# Fitting a minibinder to ribosomal protein uL13

A surface rich in arginine and lysine, interrupted by nonpolar side chains and exposed backbone, poses a chemical problem: a binder must make up for the water it strips from polar groups while fitting closely against the rest. Here that surface belongs to large ribosomal subunit protein uL13 from DPANN archaea, and the binder has 94 residues.

Target: MIVNADGAILGRLASKIAKELLRGENVIVVNSEKIVISGNPEAIFKRFHEKKDRGYSSKGPFYPKYPDRILVRSIRGMLPYKKEKGKKALKKLKVYYGNPDNLKGEKISKTSEDLECKFVNLEQVCKKLGAKLG

Starting binder: SREKVIAEFKKFFAKVVKFAAEVKDKEFAAALKEAVAYLEKVEKEKKFDQEKMADLNYERGAASGGDGDFNLLLLIELYYLLVEAFDDDDDYFY

All structures are computed, and every effect described reflects a model's assessment of the interface rather than a measurement. Each mutant carries replacements in the binder and is compared with the working design, the best one up to that point.

## A37D and Y80D

What happens when binder Ala37 and Tyr80 both become aspartate?

Result: Predicted affinity is higher, and this becomes the working design. Tyr80 lies against target Arg73, Arg76 and Tyr81; Asp80 instead forms a salt bridge with Arg76 and hydrogen-bonds to Tyr81. Position 37 makes no lasting contact, so charge pairing at 80 is the likelier cause.

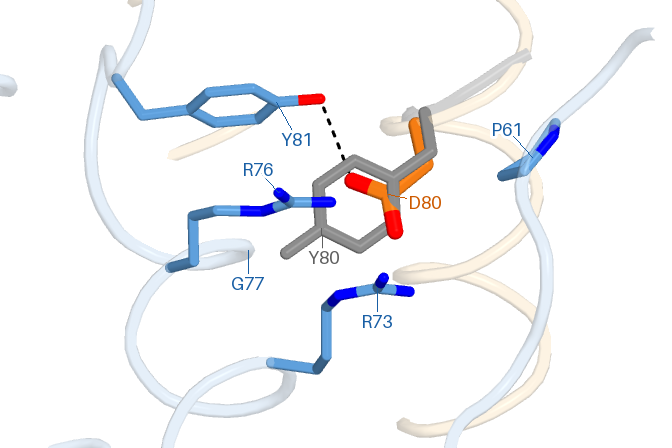
Y80D near target Arg73, Arg76 and Tyr81, with the old side chain gray, the new one orange and target residues blue. Each close-up shows one of several predicted models, with close polar atoms joined by dashes; the text goes by what most predictions agree on, which may be fewer bonds.

## E8A, F12E and L74M

How do E8A and F12E in helix 1 fare alongside L74M?

Result: The set is predicted to be beneficial and is kept. Phe12 rests against target Arg47 and Arg54, whereas Glu12 pairs with Arg47 and Lys51, plausibly suiting this basic patch better. Ala8 gains contact with target Tyr56, and Met74 retains leucine's contact with Arg47.

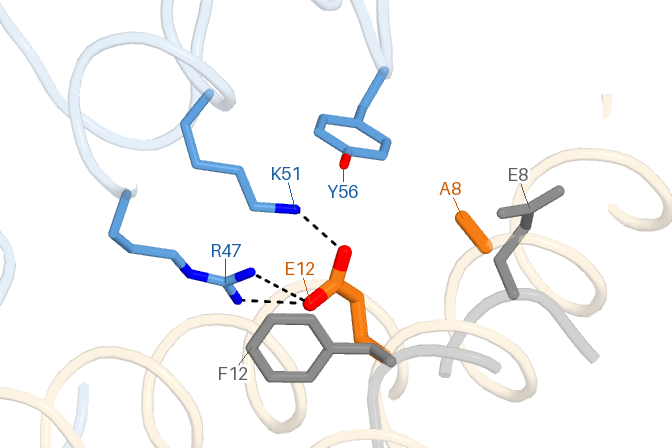
F12E and E8A near target Arg47, Lys51 and Tyr56, with the old binder superimposed on the new pose.

## D67K, F70A and E77K

What follows from two new lysines and an alanine at 70?

Result: These replacements are expected to help and are carried forward. The contacts do not explain why. Ala70 gives up phenylalanine's contact with target Ile44 and Arg47, and Lys67 only grazes target Ser38. Lys77 loses salt bridges to Arg47 and Lys51, sitting against target Pro61 and near Arg47's like charge.

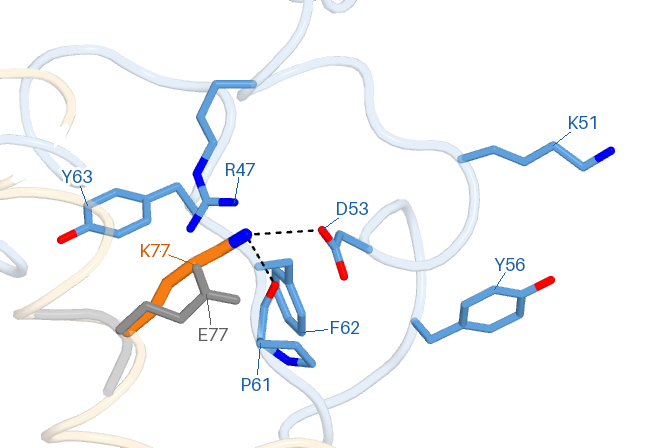
E77K near target Arg47, Lys51 and Pro61.

## G61M and D69E

Is there room for longer side chains at 61 and 69?

Result: Predicted affinity is much lower, so the working design stays. Met61 touches target Gly11 and Met78 but loses glycine's backbone hydrogen bond to target Arg12. Glu69 still bonds to Gly11 but rearranges aspartate's hydrogen bonding with target Ser38. The added bulk may disturb a close backbone fit.

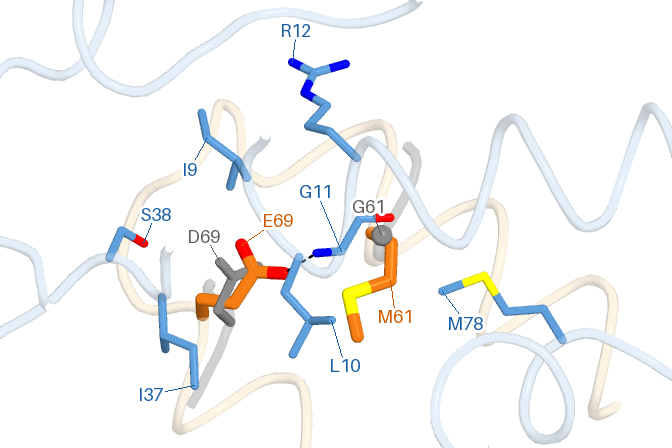
D69E and G61M near target Gly11, Arg12, Ser38 and Met78.

## G61H, K67I and Y79V

What do histidine at 61, isoleucine at 67 and valine at 79 do together?

Result: They are predicted to be strongly deleterious and are dropped. The binder cannot be placed reliably, so its new contacts are unknown. In the working design, Gly61 bonds to target Arg12, and Tyr79 lies against target Gly77 and Tyr81.

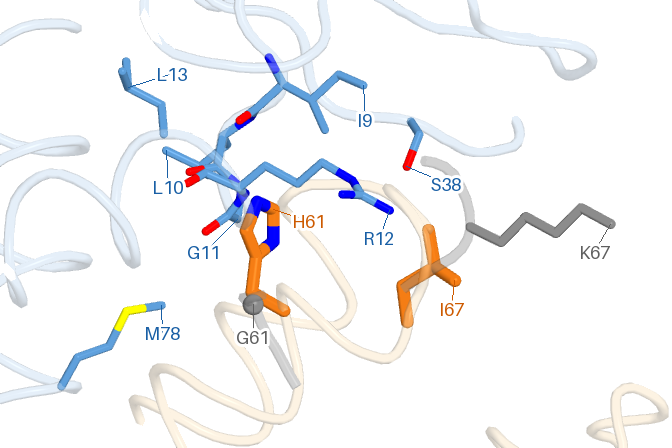
G61H and K67I near target Gly11, Arg12 and Ser38, with the mutant superimposed on the earlier pose.

## A54M and D69N

How does the binder respond to a larger residue at 54 and an amide at 69?

Result: The pair is expected to hurt badly and is set aside. No dependable pose emerges. Methionine may crowd target Met78 and Leu79, which Ala54 touches, while asparagine may be a poorer acceptor for the backbone NH groups around target Gly11 and Ser38.

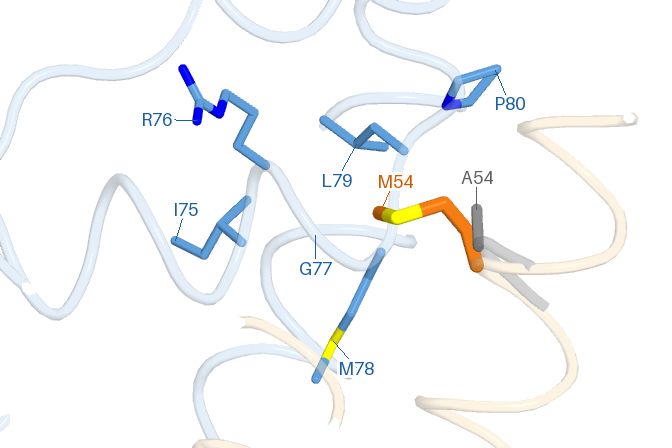
A54M near target Met78 and Leu79, with the mutant overlaid on the earlier pose.

## K11A and K77E

What if glutamate returns to 77 while binder Lys11 becomes alanine?

Result: The mutant is predicted to be neutral and is not adopted. Glu77 forms salt bridges with target Lys51 and Arg54, and Ala11 gives up only a faint contact with target Lys52. Opposite charge alone apparently guarantees no gain.

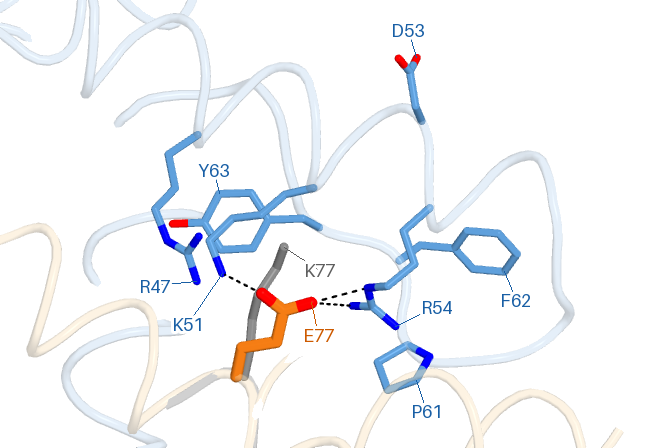
K77E near target Arg47, Lys51 and Arg54.

## G61T, D69S and Y79H

Can threonine, serine and histidine serve at 61, 69 and 79?

Result: Predicted affinity is far lower, and the mutant is discarded. Its pose is uncertain. The replaced residues all hydrogen-bond to target backbone: Gly61 at Arg12, Asp69 at Gly11 and Ser38, and Tyr79 at Leu79. Any of these losses could matter.

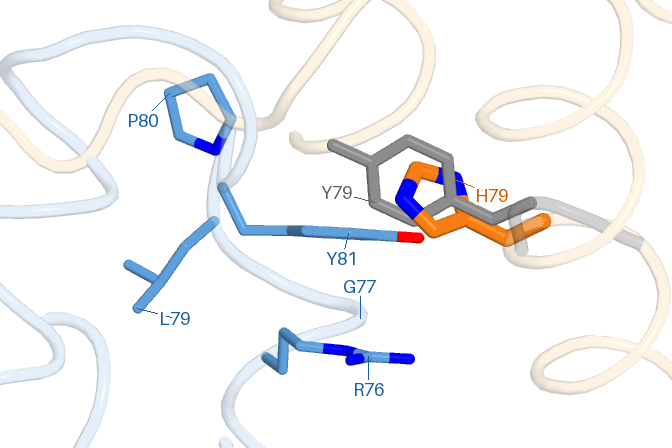
Y79H near target Gly77, Leu79 and Tyr81, with the mutant overlaid on the earlier pose.

## G61R and G66I

What happens when two binder glycines acquire side chains?

Result: The replacements are predicted to be severely deleterious and are not kept. The model finds no convincing placement. Gly61 and Gly66 use their backbones to bond with target Arg12 and Ser38, respectively, an approach that bulky side chains could obstruct.

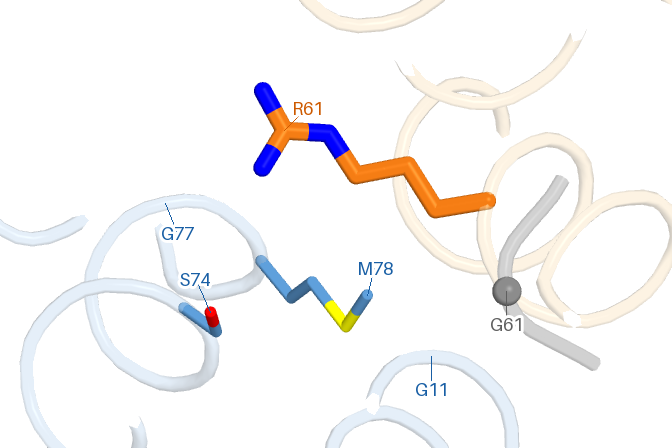
G61R near target Gly11, Ser74, Gly77 and Met78.

## S1W, E12W and A54I

How do tryptophans at 1 and 12 combine with isoleucine at 54?

Result: This combination is expected to hurt greatly and is dropped. Its position on the target is unresolved. Ser1 has no lasting contact to lose, but tryptophan cannot reproduce Glu12's salt bridge with target Arg47, and isoleucine may crowd target Met78 and Leu79.

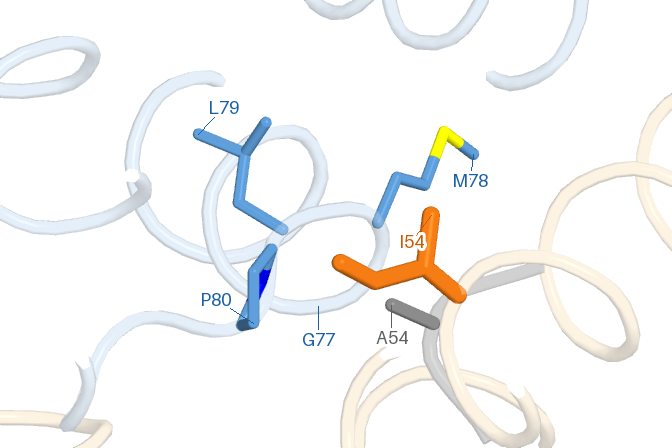
A54I near target Met78 and Leu79, with the mutant superimposed on the earlier pose.

## Q50D, A70F and L73M

What comes of restoring Phe70 along with Q50D and L73M?

Result: Predicted affinity is lower, leaving the working design unchanged. Asp50 gains a salt bridge to target Lys83 but loses glutamine's bond to the Lys82 backbone. Phe70 again meets target Ile44 and Arg47, while Met73 loses leucine's contacts with target Leu10 and Phe48. The losses seem to outweigh the gains.

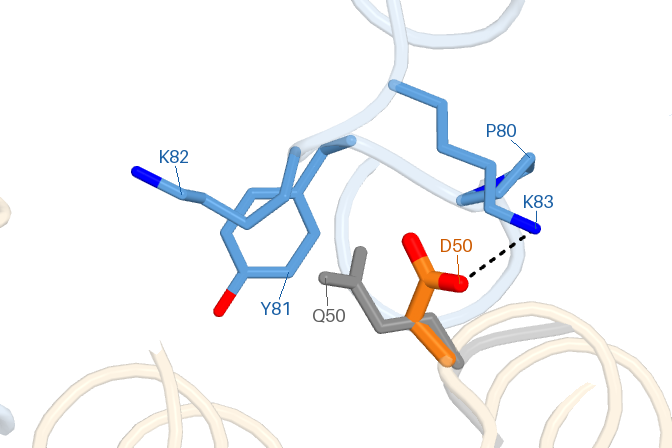
Q50D near target Pro80, Lys82 and Lys83.

## K11I, Y58D and L72E

How do acids at 58 and 72 fare with isoleucine at 11?

Result: The mutant is predicted to be highly deleterious and is rejected. No trustworthy complex is obtained. Binder Tyr58 and Leu72 both cover target Met78, and burying carboxylates against that nonpolar side chain is probably costly.

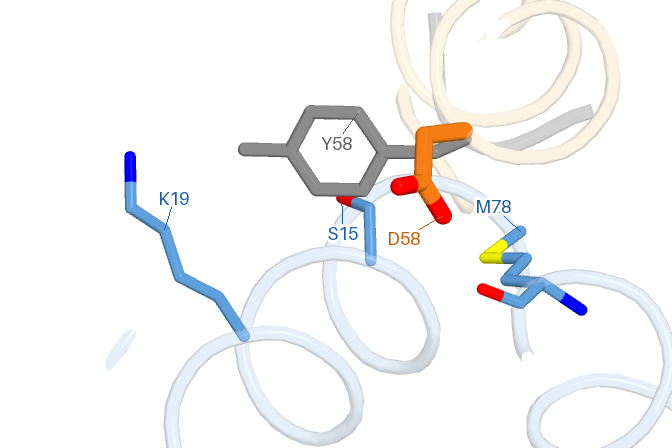
Y58D near target Ser15, Lys19 and Met78, with the mutant overlaid on the earlier pose.

## F28M and K77D

What does aspartate at 77 do when paired with F28M?

Result: Predicted affinity is higher, making this the working design. Where Lys77 sits near a like charge, Asp77 bridges target Arg47, Lys51 and Arg54; binder Glu12 also gains a bridge to Arg54. Since glutamate at 77 appears neutral, aspartate's shorter reach may matter. Met28 makes no lasting contact but could contribute indirectly.

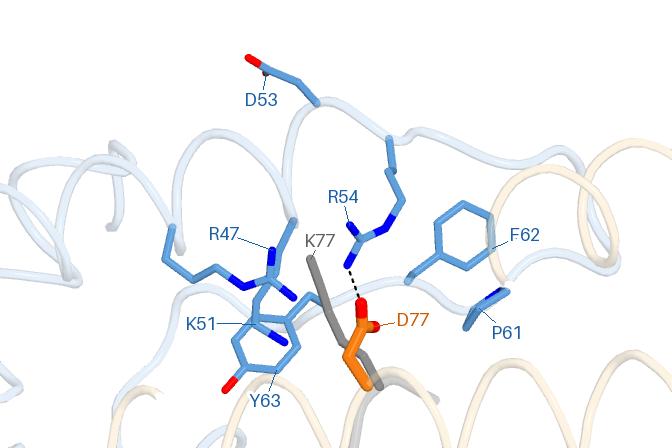
K77D near target Arg47, Lys51 and Arg54.

## I76G and Y79W

What if helix 4 loses a side chain at 76 and gains a larger ring at 79?

Result: A much lower affinity is predicted, and neither replacement is kept. Gly76 loses isoleucine's contact with target Ser74 and Gly77, and may loosen the helix. Trp79 still touches target Tyr81 but lacks tyrosine's bond to the Leu79 backbone.

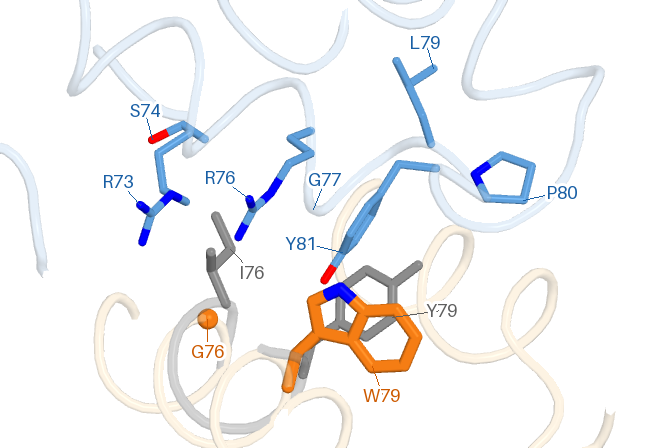
Y79W and I76G near target Ser74, Gly77, Leu79 and Tyr81.

## E22K, Q50R and K67D

How does the interface take these three changes of charge?

Result: They are expected to hurt substantially and are dropped. Gln50 lies against target Pro80 and bonds to the Lys82 backbone; Arg50 merely brushes Lys82, perhaps repelled by it. Asp67 loses lysine's contact with target Cys117, while position 22 has no steady partner.

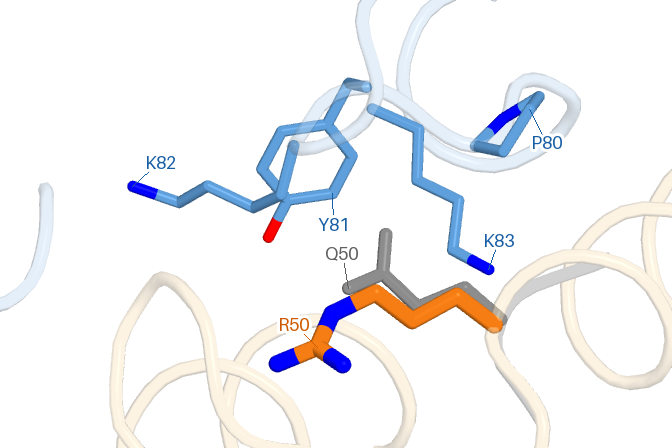
Q50R near target Pro80, Lys82 and Lys83.

## Y79M and D87N

What follows from methionine at 79 and asparagine at 87?

Result: The pair is predicted to be deleterious and is not retained. Met79 keeps contact with target Gly77 and Tyr81 but has no hydroxyl for the Leu79 backbone. Asn87 gives up aspartate's salt bridge with target Lys82. Either loss could be responsible.

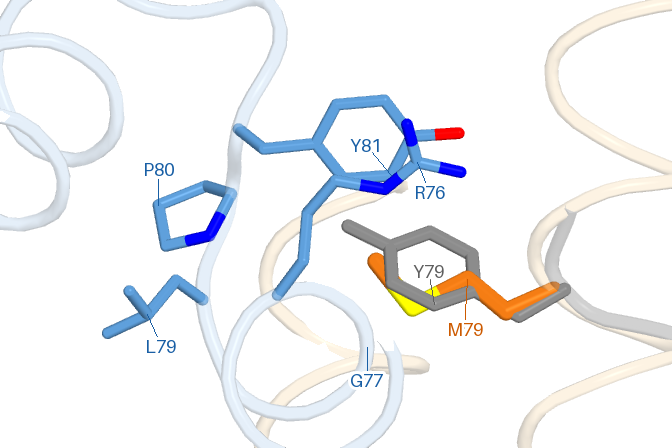
Y79M near target Gly77, Leu79 and Tyr81.

## Q50R, A70F and D87L

How does Arg50 fare with phenylalanine at 70 and leucine at 87?

Result: Predicted affinity is sharply lower, so the working design stands. No reliable pose is found. The mutant removes both Gln50 and Asp87, the binder's polar partners for target Lys82, which may explain the decline.

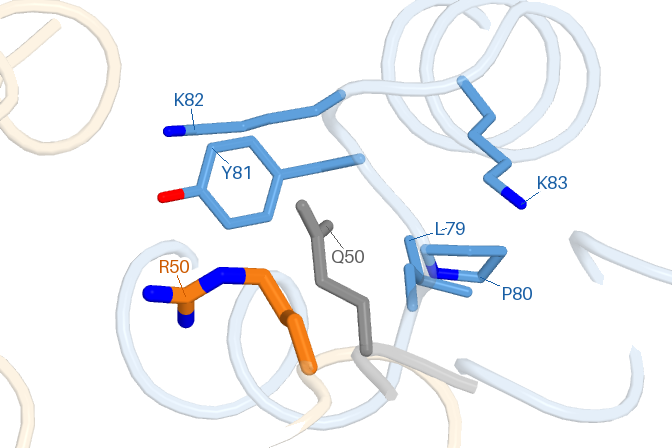
Q50R near target Pro80, Tyr81 and Lys82.

## What this target wants

The best design overall carries E8A, F12E, F28M, A37D, D67K, F70A, L74M, E77D and Y80D. Its modelled interface is confident, and its predicted affinity is much higher than that of the starting binder.

Final binder: SREKVIAAFKKEFAKVVKFAAEVKDKEMAAALKEAVDYLEKVEKEKKFDQEKMADLNYERGAASGGKGDANLLMLIDLYDLLVEAFDDDDDYFY

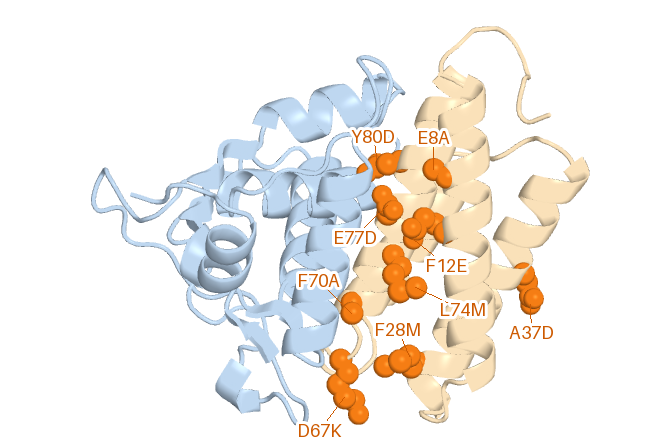
The final complex, with the target pale blue, the binder pale orange and side chains that differ from the start shown as orange spheres.

Because replacements come in groups, each position's role is an inference. The predictions favor binder acids facing the target's basic patches: Glu12 and Asp77 at the Arg47, Lys51 and Arg54 cluster, Asp80 at Arg73 and Arg76, and Asp87 at Lys82. They also favor binder side chains that hydrogen-bond to target backbone: Asp69 at Leu10, Gly11 and Ser38, Tyr79 at Leu79, and Gln50 at Lys82.

Nonpolar contact appears to suit the rest, with binder Tyr58 and Leu72 over target Met78, Leu73 against Leu10 and Phe48, and Ile76 against Ser74 and Gly77. The predictions argue against enlarging binder Ala54, Gly61 or Gly66, putting arginine at 50, or burying acids against target Met78.